# Designing a minibinder against YrkD, swap by swap

The binder in this tutorial covers a largely helical face of YrkD, a protein from Bacillales. That face offers a group of arginines, a patch of hydrophobic side chains and a rim of mixed charges. A 92-residue minibinder lays its second and third helices across it. Every structure and binding effect here comes from computation, not measurement.

The target sequence: MADVKNKYEYPQETKNRLKRIEGQVRGVLKMMEEDKDCKDVITQLSAARSAMDRAIGYIVAKNLETCIREAKEEGESAEELINEAVNMIVKSR

The starting binder: HETREEVIERLEELIEDLEDEEEENAGDMEEDEILIIEFYITFLEEVLEEAEGEDLSPDEEEEIVTSAEEIIELLEELFERLIARVEARKAQ

Modelled complex:
Amino acid sequence: MADVKNKYEYPQETKNRLKRIEGQVRGVLKMMEEDKDCKDVITQLSAARSAMDRAIGYIVAKNLETCIREAKEEGESAEELINEAVNMIVKSR
Amino acid sequence: HETREEVIERLEELIEDLEDEEEENAGDMEEDEILIIEFYITFLEEVLEEAEGEDLSPDEEEEIVTSAEEIIELLEELFERLIARVEARKAQ
Repeated sequence: MADVKNKYEYPQETKNRLKRIEGQVRGVLKMMEEDKDCKDVITQLSAARSAMDRAIGYIVAKNLETCIREAKEEGESAEELINEAVNMIVKSR
Repeated sequence: HETREEVIERLEELIEDLEDEEEENAGDMEEDEILIIEFYITFLEEVLEEAEGEDLSPDEEEEIVTSAEEIIELLEELFERLIARVEARKAQ
């Protein structure tokens, strides 16, 4: 087969999660423009980062079976892929 | 709309359900299916740790609770599909 047609699709609910995060980041920028207290700005930015971490986990979880199936079709290790997925969501930041 | 305590309880219950299924039925599962369940458990444990966090602002708490509800619903669905696949294979 010349190309795998089996590209990942991102359902609207997954994109909506990112749109909520986009709004959070825009809100932080607005706080900076209004000269809000640094502690309040950092708190809201930290909340956006945490929401992004959860979005990463959501996207990985939703696509994991597809990723594993495609990796096995190409002779790759499912265990390595899952270990990589775990590393994406474990807090080693 | 659930409270923070209700979401924590649901997270703990789902983690326990996944662990019980793995322990009781690993022999009927393929290796990658076991690894997928362990990934779900890891993800739920990360979300649980965040939900149990100290000094959350009201906005942070609301966002964590909403996110946890969505993640629980997703993983319940994915878990049910995985188990259905295992059961269908056993019936063959």

Each mutant is made from the running best, initially the starting binder, and its swaps are carried forward only if it scores above that design.

## 1. E63D+S67D

On helix 3, the binder's E63 forms a salt bridge with the target's R54, and S67 rests against the same arginine. What happens with aspartate at both positions?

The modelled interaction gets stronger, and this mutant becomes the running best. D63 hydrogen-bonds to the target's Q24, while D67 forms salt bridges with its R17, R20 and R54. A negative charge plausibly suits this arginine cluster, though the two swaps share the credit.

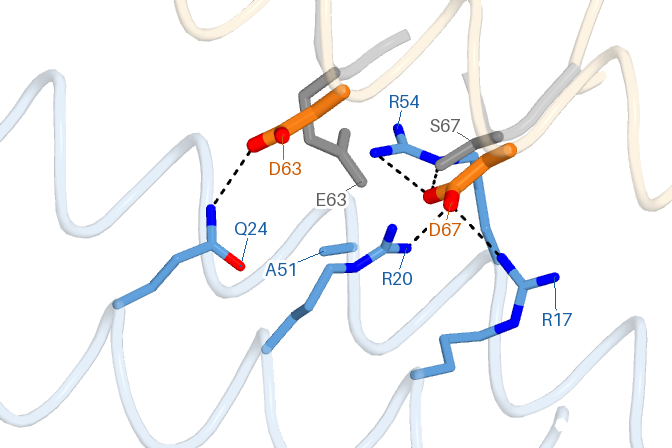
E63D+S67D near the target's R17, R20, Q24 and R54, with old side chains in gray, new ones in orange and target residues in blue. The close-ups each come from a single predicted structure, whose polar contacts are dashed; the discussion ignores those that don't recur across predictions.

## 2. F39Q

The binder's F39, on helix 2, nestles among the target's V60, A61, L64, A85, V86 and I89. Can glutamine take its place?

Predicted binding is much weaker. Of that patch, Q39 reaches only V86 and I89. A flexible, polar side chain probably cannot cover the hydrophobic surface as a broad ring does.

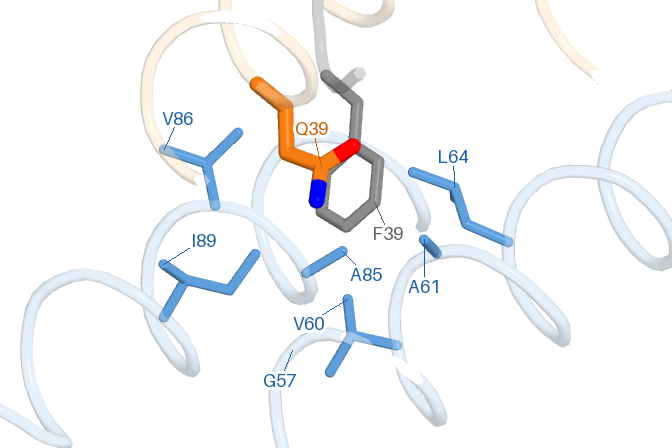
F39Q with the target's V60, A61, L64, A85, V86 and I89.

## 3. L35V+E50R

On helix 2, L35 touches the target's E79 and I82, and E50 pairs with its R54. How do a shorter hydrophobe and a reversed charge fare?

The mutant scores far below the running best and docks differently. V35 now meets the target's I89, V90 and R93, while R50 pairs with its E65, close to the like charge of its R69. Repulsion from the target's R54 may have helped displace the binder, but neither swap is tested alone.

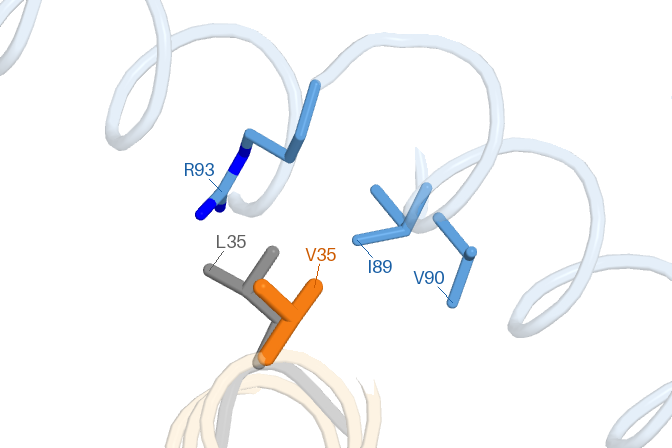
L35V by the target's I89, V90 and R93, with the old binder laid onto the new pose.

## 4. I71M+R85N

On helix 3, I71 grazes the target's R54 and Y58, and R85 makes a salt bridge with its E65. What do methionine and asparagine bring?

The modelled interaction gets weaker. M71 lies against the target's R54, and N85 hydrogen-bonds to its E65, which gains a salt bridge with the binder's R81. Elsewhere, the binder's F43 loses touch with the target's Y58. That loss or the missing charge at position 85 could be responsible.

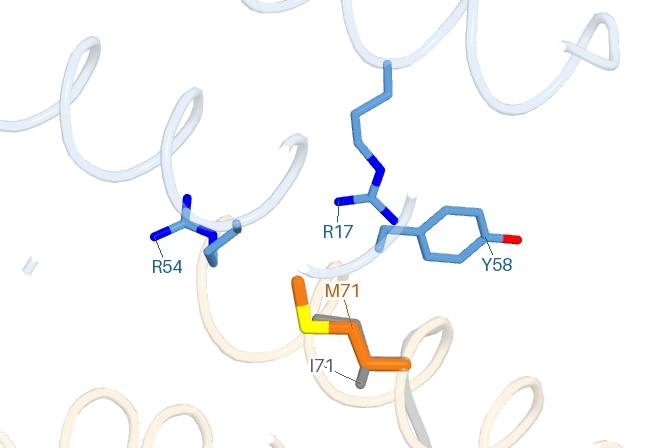
I71M beside the target's R17, R54 and Y58.

## 5. F39H+T42I

F39 sits in the target's hydrophobic patch, and nearby T42 only brushes the target's V86, I89 and V90. Do histidine and isoleucine suit these spots?

Together they are predicted to be harmful. H39 retains the target's L64, A85 and V86 but loses V60, A61 and I89, and I42 finds no lasting partner. The smaller, more polar ring probably fills the patch less well, although T42I may contribute.

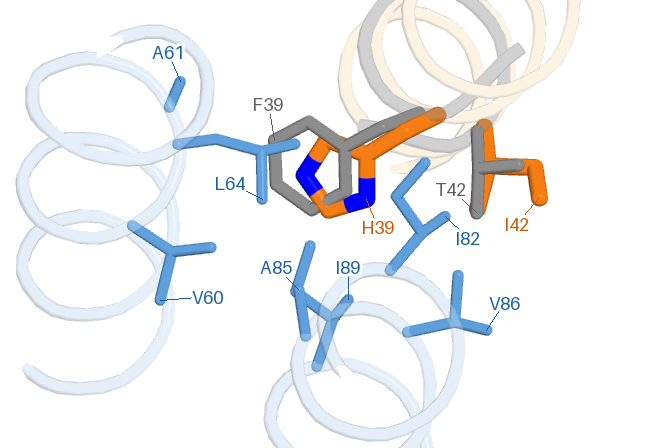
F39H+T42I with the target's V60, A61, L64, A85, V86 and I89.

## 6. E50P+D67S

The binder's E50 pairs with the target's R54, and D67 with its R17, R20 and R54. What follows when proline and serine replace these acids?

Predicted binding is weaker. Neither new residue holds a consistent contact, and the binder's E60 leaves the target's A47. Removing both charges facing R54 is a likely cause, and proline, lacking a backbone NH, may also disturb helix 2.

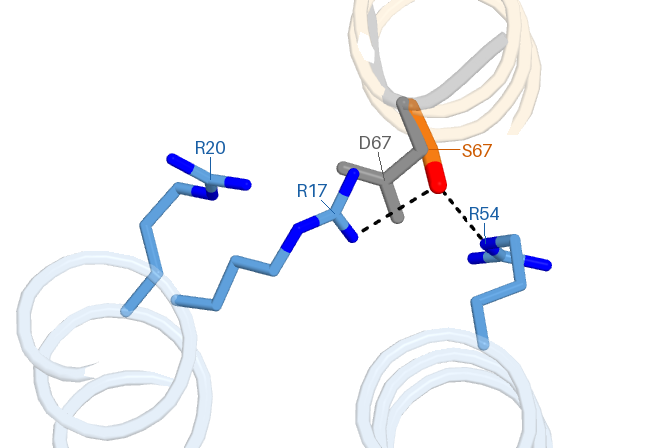
D67S facing the target's R17, R20 and R54.

## 7. D67S+E70Q

D67 engages the target's arginine cluster, and E70, a helical turn away, forms a salt bridge with its R17. What if these two become neutral?

The mutant scores about level with the running best, which stays. S67 hydrogen-bonds to the target's R17 and R54, and Q70 leans on R17. Hydrogen bonds apparently can substitute for salt bridges here. This hints that E50P mattered in the previous mutant, without proving it.

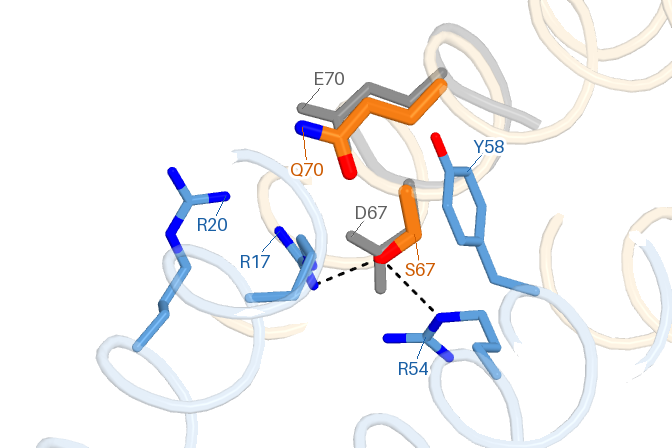
D67S+E70Q with the target's R17, R20, R54 and Y58.

## 8. E60Q

Near the start of helix 3, E60 touches the target's A47. Does its charge matter?

The swap is predicted to be harmless, but brings no gain and is not kept. Q60 makes the same contact, as might be expected of a similarly shaped side chain facing an uncharged alanine.

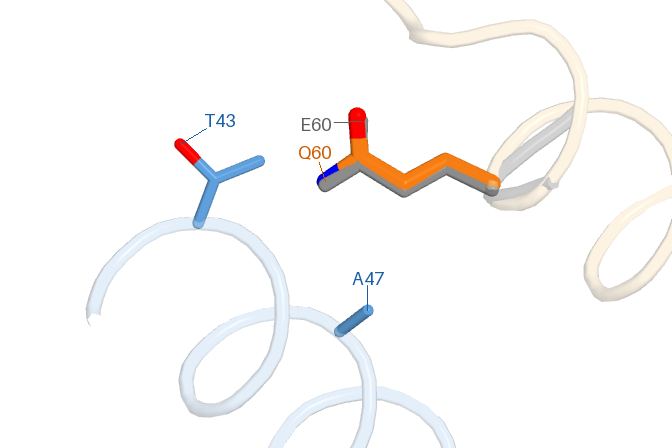
E60Q near the target's T43 and A47.

## 9. D63Y

The binder's D63 hydrogen-bonds to the target's Q24. How does a tyrosine do there?

The modelled interaction gets weaker. Y63 only skims Q24. The binder's E70 gains a salt bridge with the target's R20, but E50 and E60 no longer sit snugly against the target's R54 and A47, respectively. The bulky ring may nudge this end of the interface out of place.

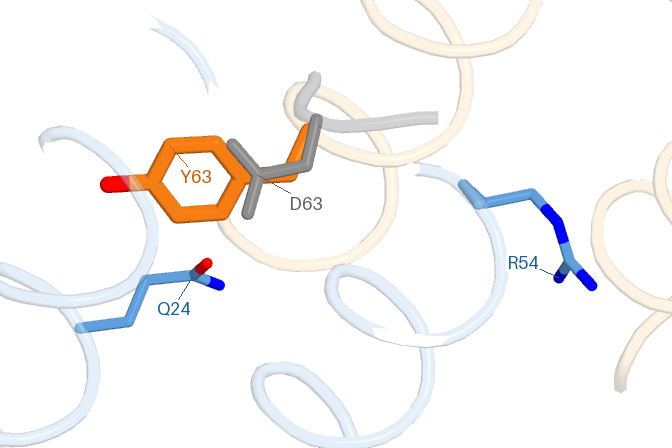
D63Y with the target's Q24 and R54.

## 10. F39D+R85Y

F39 covers the hydrophobic patch, and the binder's R85 pairs with the target's E65. What comes of an acid at the first site and a ring at the second?

Predicted binding is far weaker, and the binder shifts. D39 keeps only the target's I89 from the patch and pairs with its R93, while Y85 reaches the target's S77, A78 and I82. The binder's D32 and L35 also lose contacts. Burying a charge among hydrophobes is costly, which probably drives the shift, though R85Y may add to it.

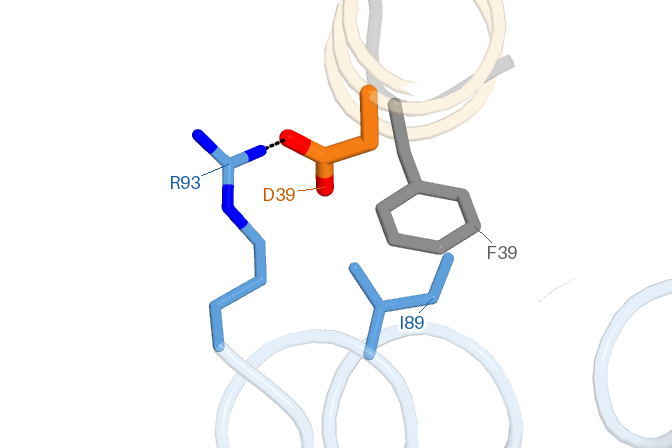
F39D by the target's I89 and R93, with the old binder laid onto the new pose.

## 11. F39Y+E70Y

F39 lies among the target's hydrophobes, and E70 forms a salt bridge with its R17. What does tyrosine do at both positions?

This mutant scores above the running best and replaces it. Y39 keeps most of the patch and hydrogen-bonds to the backbone of the target's G57. Y70 lies against the target's E13, R17 and Y58 and hydrogen-bonds to its T14, while the binder's D67 loses its bridge to the target's R20. Each tyrosine combines ring contact with a hydrogen bond, so either or both could explain the gain.

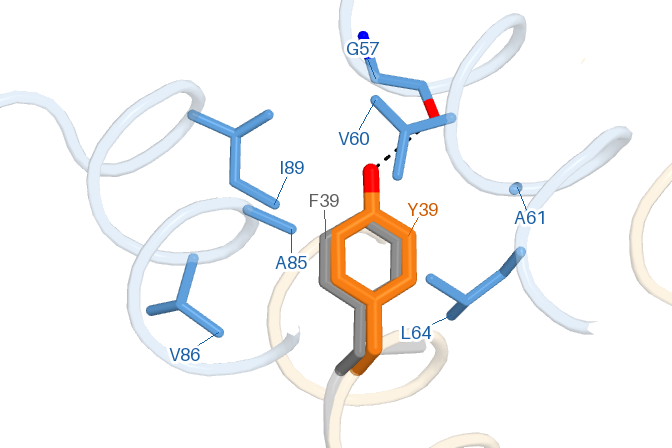
F39Y with the target's G57, V60, A61, L64, A85 and I89.

## 12. Y40E

The binder's Y40, on helix 2, touches the target's A61. Can glutamate stand in for it?

The swap is predicted to be very harmful. The binder adopts another pose, in which E40 has no stable partner on the target. The modest original contact hardly explains so large an effect; the ring may also support the binder's own helices, or a charge may be unwelcome beside the hydrophobic patch.

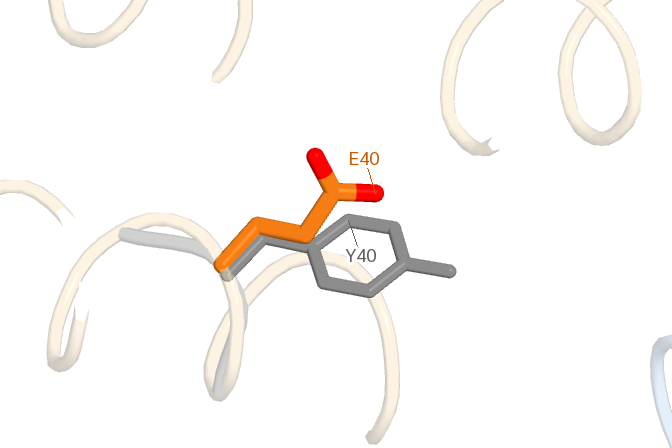
Y40E with the old binder laid onto the new pose, where no target residue is close enough to draw.

## 13. L78G

On helix 3, L78 rests against the target's A61 and K62. What happens when its side chain is removed?

Predicted binding is essentially unchanged, and the running best stays. G78 loses those contacts, while the binder's R81 gains a salt bridge with the target's E65. Either the leucine contributes little or the new bridge compensates.

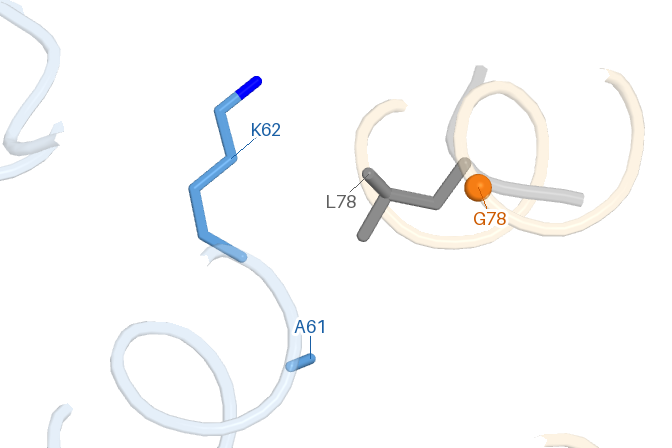
L78G opposite the target's A61 and K62.

## 14. T42K+L75W

T42 lightly touches the target's V86, I89 and V90, and L75, on helix 3, just reaches its A61. How do larger side chains fare?

The modelled interaction gets much weaker. K42 lies against the target's V86, and W75 against its Y58 and A61. These closer contacts do not explain the drop by themselves. A charge beside hydrophobes, or crowding by tryptophan, might.

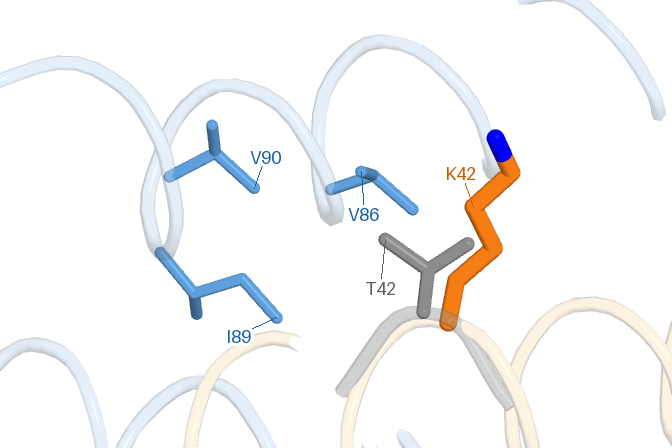
T42K near the target's V86, I89 and V90.

## 15. L74Q

L74, on helix 3, contacts the target's Y58 and K62. Does a polar side chain suit this spot?

The swap is predicted to be helpful, giving a new running best. Q74 hydrogen-bonds to the target's K62, and the binder's R81 gains a salt bridge with the target's E9. An amide can accept a hydrogen bond from lysine, which leucine cannot, and this likely underlies the gain.

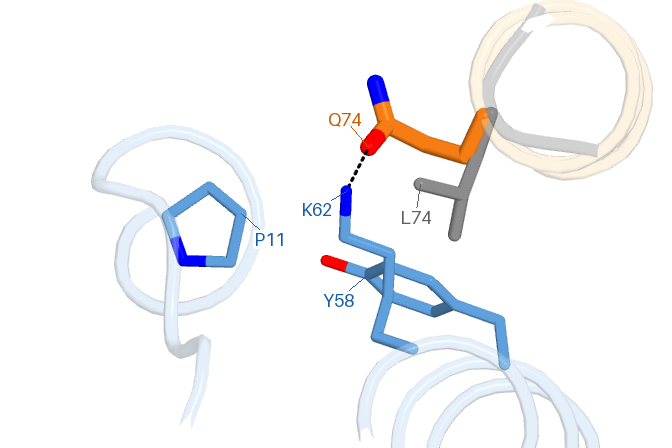
L74Q with the target's P11, Y58 and K62.

## 16. F43A+I64G

On helix 2, F43 fits among the target's R54, G57, Y58 and I89, while I64, on helix 3, grazes its R54. What if both are trimmed?

The mutant scores far below the running best, and its placement is too uncertain to describe contacts. Because the target's G57 has no side chain, it leaves room for a ring, which alanine presumably cannot fill. Glycine may also destabilize helix 3.

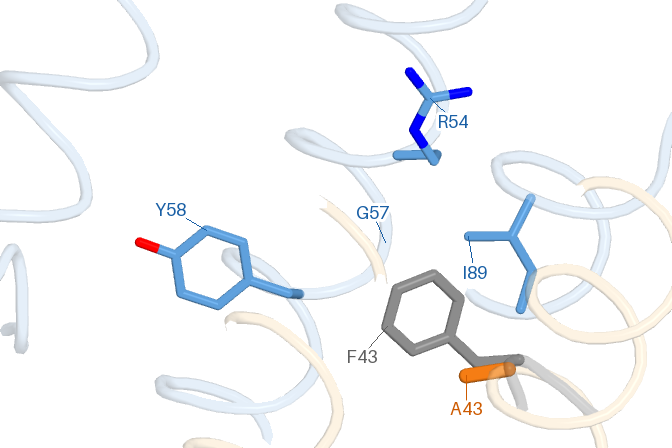
F43A by the target's R54, G57, Y58 and I89, with the mutant laid onto the earlier design's pose.

## 17. D32N+F43G

On helix 2, D32 touches the target's I68 and forms a salt bridge with its K72, while F43 lies over its G57. How do asparagine and glycine compare?

Predicted binding is much weaker, and no reliable pose emerges. This mutant and the previous one both lack the F43 ring, making it the leading suspect, though the loss of D32's charge could also matter.

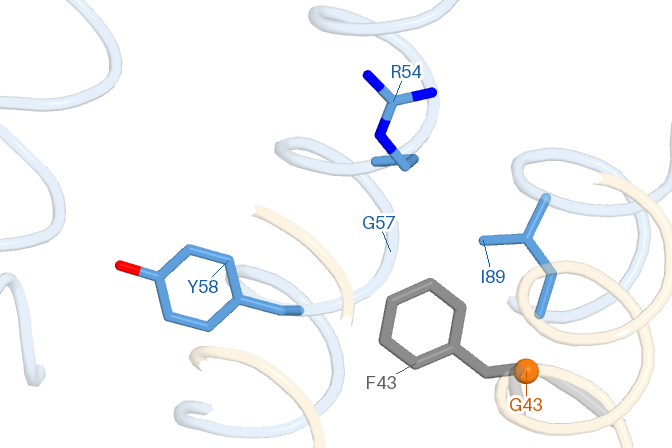
F43G by the target's R54, G57, Y58 and I89, with the mutant laid onto the earlier design's pose.

## 18. L35N

The binder's L35 sits against the target's E79 and I82. Will an asparagine of similar size serve?

The modelled interaction gets weaker, and the pose slides. N35 holds no persistent contact. The binder's D32 loses its bridge to the target's K72, and the hydrogen bond to the target's G57 passes from Y39 to Y40. Leucine's hydrophobic contact probably helps keep helix 2 in register.

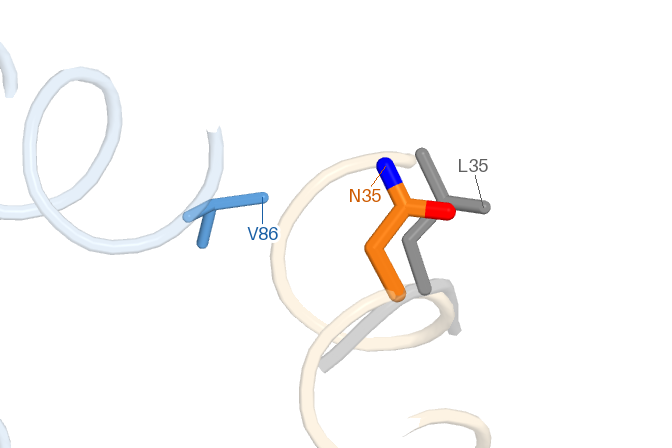
L35N near the target's V86, with the old binder laid onto the new pose.

## What the target wants

The overall best is mutant 15, carrying F39Y+E63D+S67D+E70Y+L74Q. It scores far above the starting binder, and its interface is predicted with confidence.

The final binder: HETREEVIERLEELIEDLEDEEEENAGDMEEDEILIIEYYITFLEEVLEEAEGEDLSPDEEEDIVTDAEYIIEQLEELFERLIARVEARKAQ

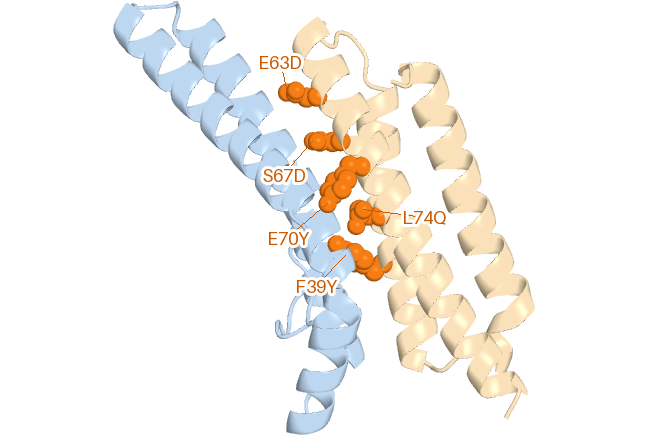
The final complex, with the target in pale blue, the binder in pale orange and side chains that differ from the start as orange spheres.

On the binder's helix 2, the predictions favor a hydrophobic core. Position 39 wants tyrosine or phenylalanine over the target's V60, A61, L64, A85 and I89. Y40 and L35 are worth keeping, as is apparently F43 over the target's G57.

Around that core, they favor polar partners: glutamine at 74 for the target's K62, aspartate at 63 for its Q24, and probably glutamate at 50 for its R54. Aspartate at 67 and tyrosine at 70 fit the arginine-rich end, although each arrived with another swap and serine can serve at 67. Positions 60 and 78 tolerate the changes tried.

The predictions argue against replacing the hydrophobes at 35, 39 and 40 with small polar or charged residues, and against a bulky ring at 63. With less certainty, since the swaps came in pairs, they also discourage shrinking F43, removing the acid at 50, or enlarging 42 and 75 together.